# Design review: a nanobody against a DUF1330 domain-containing protein

An arginine on a β-strand marked this site on the target, a DUF1330 domain-containing protein from Halomonadaceae. It lay close to a helical face of mixed hydrophobic and acidic side chains, and the binder set against this surface was a 117-residue nanobody. All structures and binding effects described here were predicted by computation, not measured in a laboratory.

Target sequence: MSHVYVVGQVTVNDPERWLDYVERIPETLASWGGEVIMRGQRASTLAGQPGHPNIVMLRFPDMHAVEQWYDSPEYQALIPLRDAAAQVDLAAYEG

Starting nanobody: QVQLAESGGGLVQPGGSLRLSCSASGGTIIPLAMGWYRQAPGKQRELVASIYAFKEDYTNYADSVKGRFTISRDNVEKRVYLEMNNLKPEDTAVYYCNAREDGVDYWGQGTQVTVSS

Predicted structure:
Amino acid sequence: MSHVYVVGQVTVNDPERWLDYVERIPETLASWGGEVIMRGQRASTLAGQPGHPNIVMLRFPDMHAVEQWYDSPEYQALIPLRDAAAQVDLAAYEG
Amino acid sequence: QVQLAESGGGLVQPGGSLRLSCSASGGTIIPLAMGWYRQAPGKQRELVASIYAFKEDYTNYADSVKGRFTISRDNVEKRVYLEMNNLKPEDTAVYYCNAREDGVDYWGQGTQVTVSS
């Protein structure tokens, strides 16, 4: 049984707006079985040139849940705040 | 839920230095925003310094401590530090570690800092 992981790589421009965005995310996830499983900062560069210093990882039961969450009115309403706060590369990965 | 424990307070003479430490436990991740507040007898609790996990070079300081106090964090040890230099009697207070997670503020029990000759 596999999960789908949504990985965000983030450069924060407005820390207070970013915190506000992050605090609102859990309430958007619950209806779709989503969960924040990791947030972190780059501690070291082991190879290459990572473009973003921060990472967040969400876990969902499947890709349909990811699509329903991303397209939900609740999450879509947060996108202006997200984009005002940070540069985000966001992608879903099958595990 | 987050639990906070402060240490490092004490009695010091004016011009001296102290380093406060705060450990965060509980929860699954390090709180994204942490800081130090202080409260002197008969006064309101006031912000001293704050720091974010996701942008450690973005720190805030009360004007009264700028240039003398430095906040920093260690994500591996899950600690936040306040280096206090050139201490003055006016810095005498109970210092509280604060963390904010999911819109909720968490507080330690406080550590006393006393600056007197």

Numbering is sequential along each chain and follows no antibody scheme. At the start, the binder's CDR1 placed I29 against target V36 and R39, and L32 against target L19, V22 and R39. In CDR2, Y52, F54, K55 and Y58 gathered around target P15, while R100 in CDR3 formed a salt bridge with target E23. Each variant was made from, and compared with, the parent sequence, meaning the best design up to that point.

## CDR2 position 56 and CDR3 near target R39

The E56P substitution in CDR2 was predicted to enhance affinity for the target. The glutamate had only grazed target Q41, and the proline made no lasting contact, but binder E101 and D102 each gained a salt bridge to target R39. Proline restricts the backbone, so the benefit may have come indirectly through the shape of the loop. E56P was carried forward.

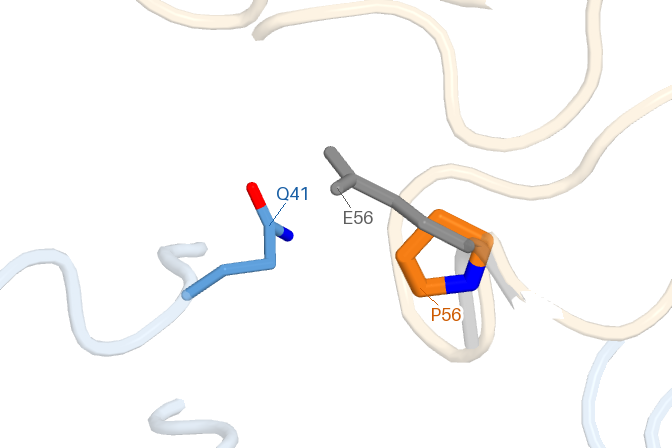
E56P is shown near target Q41, with the old side chain in gray, the new one in orange and the target in blue. Only one of the repeated predictions is pictured each time, with dashes for its possible hydrogen bonds; the text goes by what most predictions agree on, which may be fewer bonds.

When it came to E101G in CDR3, predicted binding got worse. The salt bridge to target R39 disappeared, and CDR2 traded contacts: it lost hydrogen bonds to target N54 and V12 and gained others to E16 and R42. The missing charge or the flexibility of glycine could have been responsible, and the parent sequence kept E101.

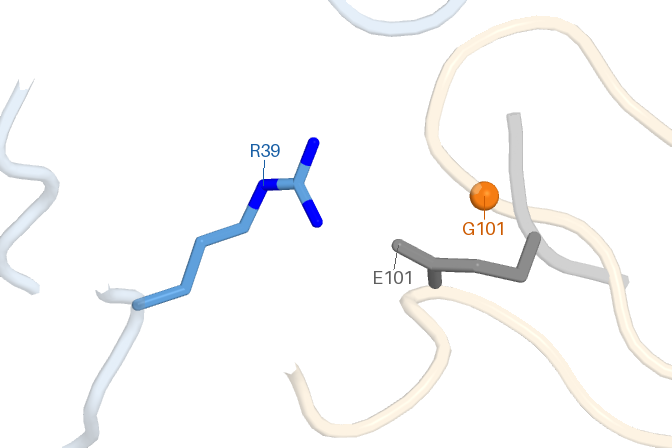
E101G is shown with target R39.

## The helical face around target P15 and L19

Predicted affinity after L32M in CDR1 together with Y52G in CDR2: greatly reduced. In the parent sequence, L32 had rested against target L19, V22 and R39, and Y52 against target P15. The variant could not be placed reliably on the target, so its contacts were unknown. Removing an aromatic ring from the helical face was a plausible cause, but the pair did not separate the two substitutions, and it was dropped.

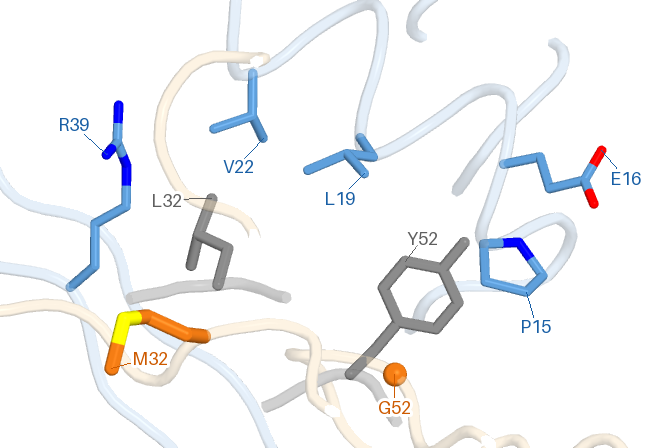
L32M and Y52G are shown with target P15, E16, L19, V22 and R39.

With F54I in place in CDR2, the binder was predicted to outbind the parent sequence. Phenylalanine had touched target V12, P15, W18 and L19 and made a backbone hydrogen bond to target N54, whereas isoleucine met only V12 and P15. Elsewhere, binder I29 reached target I37, I30 gained a backbone hydrogen bond to target R39, Y52 moved from target P15 to L19, and K55 let go of target V12 and P15. The smaller hydrophobic side chain may have allowed CDR1 to settle against the strand. F54I was carried forward.

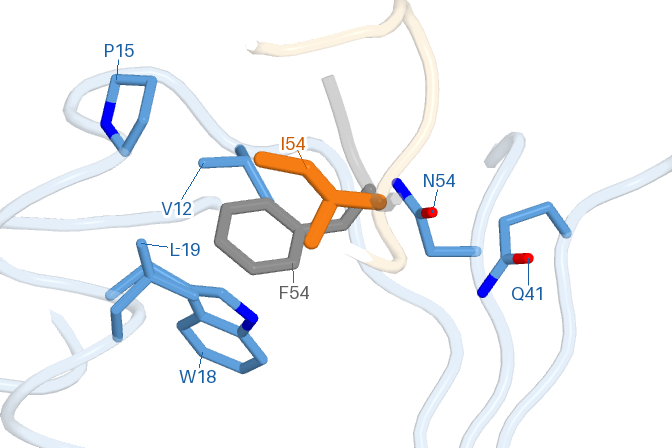
F54I is shown with target V12, P15, W18, L19, Q41 and N54.

Incorporating Y58E in CDR2 reduced the computed affinity. The tyrosine had lain across target P15, E16 and L19 and hydrogen-bonded to E16, but glutamate retained only P15. The binder shifted on the target, bringing Y52 onto P15 and E16 while CDR1 lost its contact with I37 and its backbone bond to R39. Loss of the ring probably mattered, perhaps compounded by placing an acid near target E16. Y58 was retained.

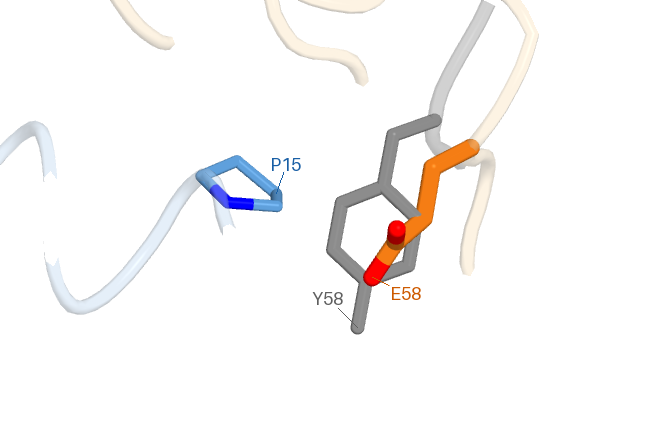
Y58E is shown with target P15, with the old binder laid onto the new pose.

## CDR3 and CDR1 along target P26 and R39

E101A yielded a binder expected to grip the target about as firmly as the parent sequence. Alanine gave up the salt bridge to target R39, and neighbouring D102 lost touch with target P26. The bridge therefore seemed dispensable here. The earlier cost of E101G may have owed more to flexibility than to charge, although the parent sequence had changed in between. E101A was not adopted.

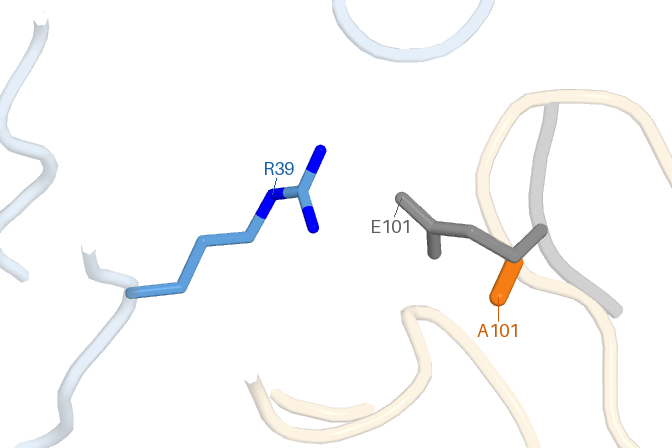
E101A is shown with target R39.

The D102L substitution in CDR3 was roughly neutral with respect to predicted affinity. Leucine leaned on target P26, as aspartate had done. The extra hydrophobic surface found no new partner, which suggested a tolerant position at the edge of the site. The parent sequence kept D102.

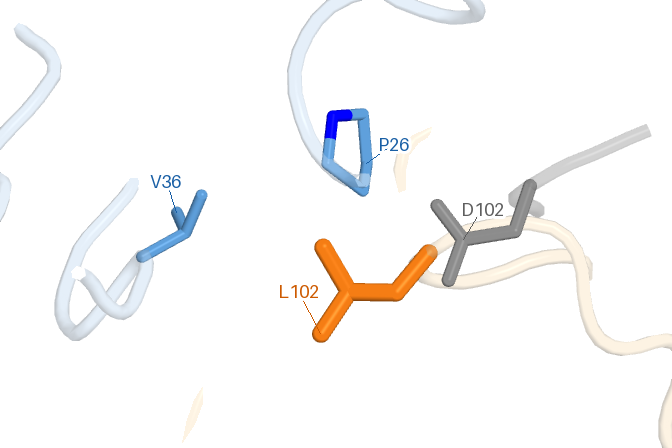
D102L is shown with target P26 and V36.

As for I30G in CDR1, modelled binding got much worse. The backbone hydrogen bond from this position to target R39 was lost, as were the more distant bonds from binder K55 to target R42 and from Y58 to target E16. Glycine has the atoms for the same backbone bond, so the likely explanation was that the β-branched isoleucine had held the loop in a suitable shape. I30 stayed.

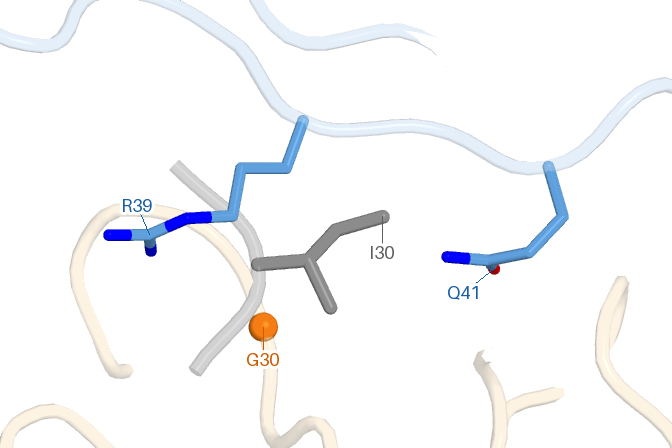
I30G is shown with target R39 and Q41.

## CDR2 and its neighbours between helix and strands

Computed affinity after Y58S: reduced. Serine still touched target P15, but the contacts with E16 and L19 were gone, including the hydrogen bond to E16. A hydroxyl on so short a side chain apparently could not stand in for one carried at the end of a ring. The variant was set aside.

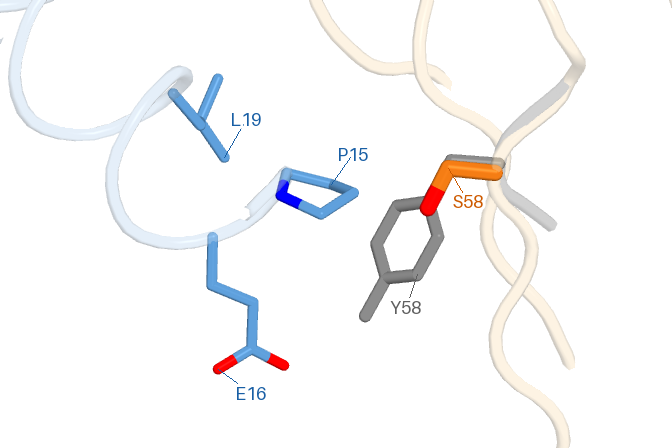
Y58S is shown with target P15, E16 and L19.

With Y58W in place, the binder was predicted to underperform the parent sequence by a wide margin. Despite its size, tryptophan also touched only target P15 and made no hydrogen bond to E16. Taken with the glutamate and serine variants, this suggested that the position needed tyrosine's particular combination of ring shape and hydroxyl placement. Y58 was again retained.

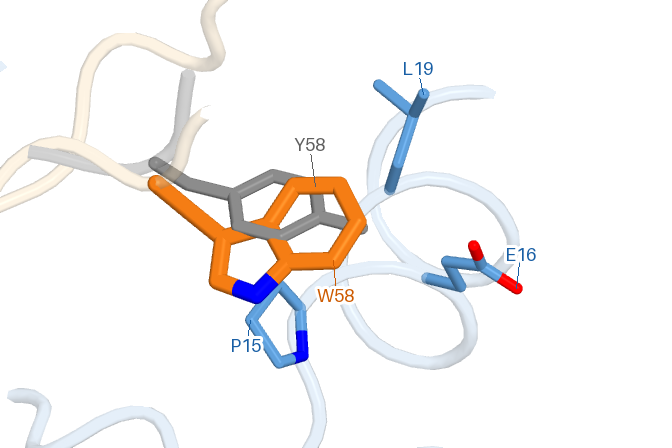
Y58W is shown with target P15, E16 and L19.

Incorporating I54F and K55A in CDR2 along with E101L in CDR3 sharply reduced predicted affinity. No dependable model of the complex emerged. In the parent sequence, I54 had met target V12 and P15, and E101 had paired with target R39. K55 had lain against target Q41 and P53, with a hydrogen bond to the backbone of R42 and another from its own backbone to N54. With all of these positions changed at once, no single substitution could be blamed, and none was kept.

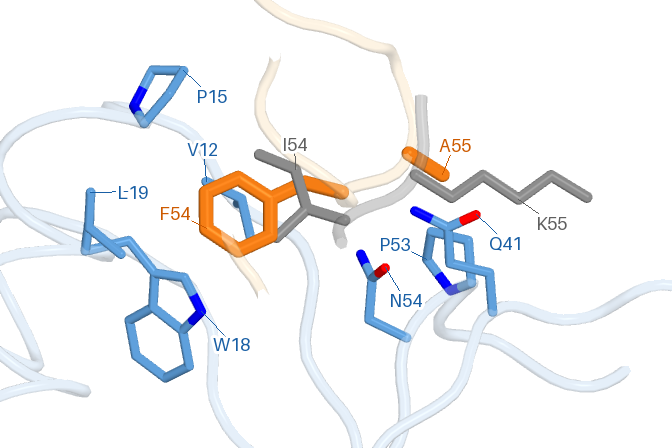
I54F and K55A are shown with target V12, P15, W18, L19, Q41, P53 and N54.

L32M with Y52F yielded a binder predicted to grip the target more firmly than the parent sequence. Methionine kept leucine's contacts with target L19, V22 and R39, though not E23. Phenylalanine covered target P15, E16 and L19, where tyrosine had met only L19. The contrast with the earlier L32M and Y52G pair suggested that the helical face favored a ring at position 52, but neither substitution was tested alone. Both were carried forward.

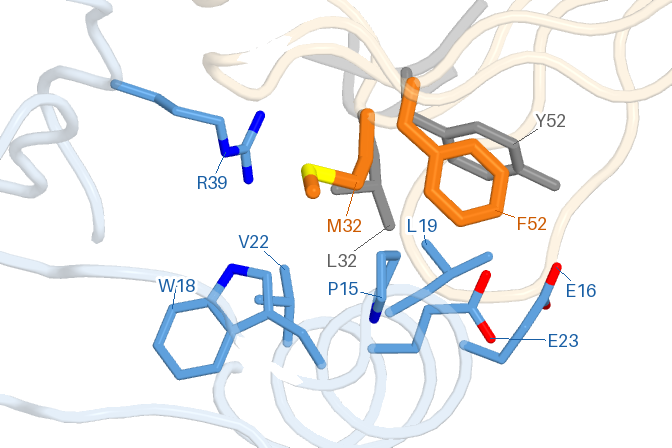
L32M and Y52F are shown with target P15, E16, W18, L19, V22, E23 and R39.

## CDR1 against the target strand from V36 to R39

The I29V substitution left predicted affinity about unchanged. Isoleucine had rested on target I37 and M38, and valine touched both as well as V36. Either β-branched hydrophobic residue seemed to suit this stretch of strand, and the parent sequence stayed as it was.

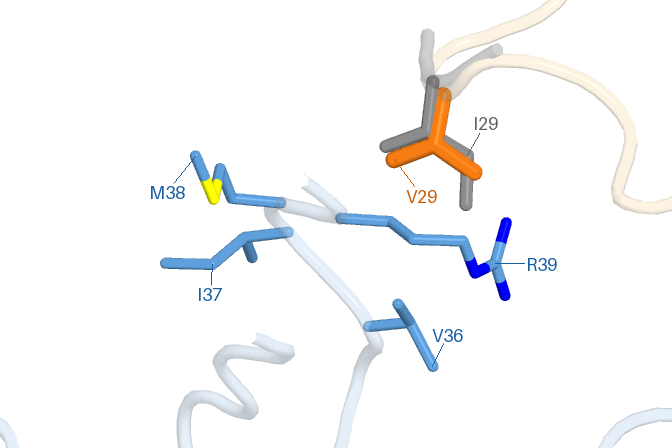
I29V is shown with target V36, I37, M38 and R39.

When it came to I30A, computed binding got worse. Alanine only brushed target R39 and lacked the backbone hydrogen bond. Binder I29 also lost target M38 and F52 lost target P15 and E16, although D102 gained a salt bridge to R39. As with glycine, a smaller residue appeared to leave CDR1 less well supported, and I30 was kept.

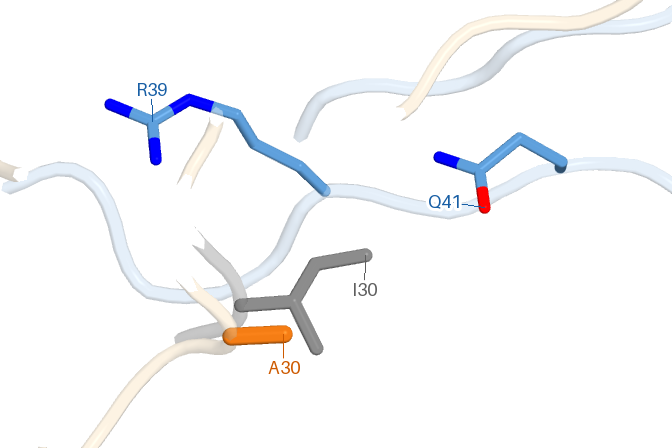
I30A is shown with target R39 and Q41.

Expected affinity after I30A combined with E101G: greatly reduced. Both positions had engaged target R39 in the parent sequence, I30 through its backbone and E101 through a salt bridge. Weakening the two together may have loosened the hold on that arginine, but the variant's placement was too uncertain for contacts to confirm this. The pair was dropped.

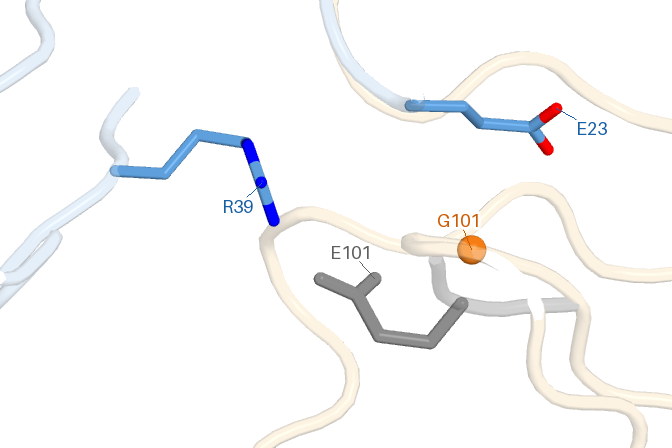
E101G is shown with target E23 and R39, with the variant laid onto the earlier design's pose.

## CDR2 beside target R42 and V12

With I29V in CDR1, K55N in CDR2 and E101G in CDR3 in place, the binder was predicted to outbind the parent sequence. Asparagine preserved lysine's contacts with target Q41, R42, P53 and N54 without holding a positive charge beside R42. V29 spanned target V36 to M38, while G101 gave up the R39 salt bridge and only skimmed the surface. Binder M32 and A33 gained contacts with target W18 and L19, respectively. However, binder R73 lost a hydrogen bond to target Q41, and D105 came close to the like-charged target E23.

Relief of repulsion at R42 was a reasonable explanation, since I29V alone had been neutral and E101G had been unfavorable in an earlier parent sequence. K55N was never isolated, though, and the substitutions may have acted together. All three were carried forward.

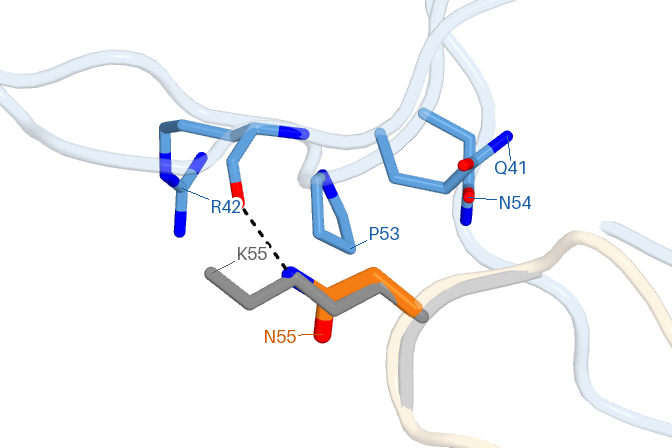
K55N is shown with target Q41, R42, P53 and N54.

Incorporating I54F on its own greatly reduced modelled affinity. Phenylalanine kept the contacts with target V12 and P15 and added W18, but binder M32 lost W18 and Y58 no longer lay against target E16. The larger ring may have disturbed the seating of its neighbours, consistent with the earlier gain from F54I. I54 was retained.

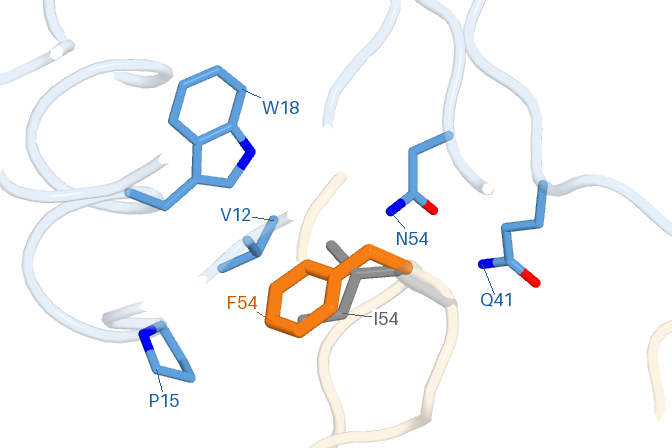
I54F is shown with target V12, P15, W18, Q41 and N54.

## The whole interface

The best design overall carried I29V, L32M, Y52F, F54I, K55N, E56P and E101G. It was predicted to bind far better than the starting nanobody, with moderate confidence in the modelled interface. Beyond the CDR1 and CDR2 contacts, framework residues N60 and N75 hydrogen-bonded to target E16 and Q41, respectively, and G103 in CDR3 made a backbone-to-backbone hydrogen bond with target E23.

Final nanobody: QVQLAESGGGLVQPGGSLRLSCSASGGTVIPMAMGWYRQAPGKQRELVASIFAINPDYTNYADSVKGRFTISRDNVEKRVYLEMNNLKPEDTAVYYCNARGDGVDYWGQGTQVTVSS

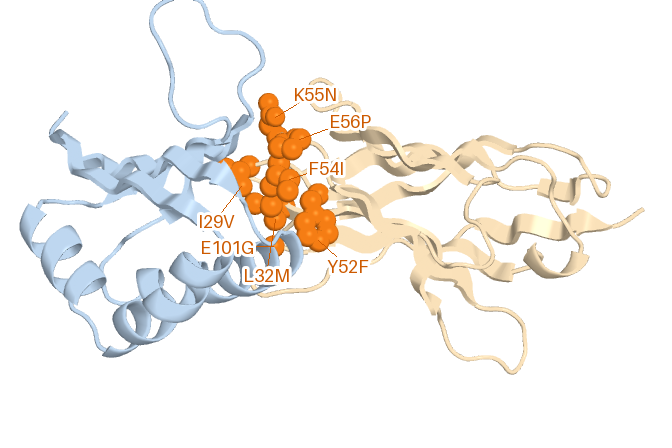
The whole final complex is shown with the target in pale blue, the binder in pale orange and the side chains that differ from the start as orange spheres.

## What the target wanted from a binder

On the target's helical face and nearby V12, the predictions favored hydrophobic side chains of particular shapes: isoleucine over phenylalanine at binder position 54, methionine at 32 paired with phenylalanine at 52, and tyrosine at 58 to cover P15 and hydrogen-bond to E16. Along the strand from V36 to R39, they accepted isoleucine or valine at 29 and favored isoleucine at 30, which appeared to support the backbone bond to R39. They also favored proline at 56 and, as part of a combination, an uncharged hydrogen-bonding asparagine at 55 beside target R42.

The acidic side chains at binder positions 101 and 102 seemed less important, although the effect of glycine at 101 depended on the surrounding sequence. The predictions argued against small residues at 30, phenylalanine at 54, and glutamate, serine or tryptophan at 58. Less directly, they also argued against removing the ring at 52.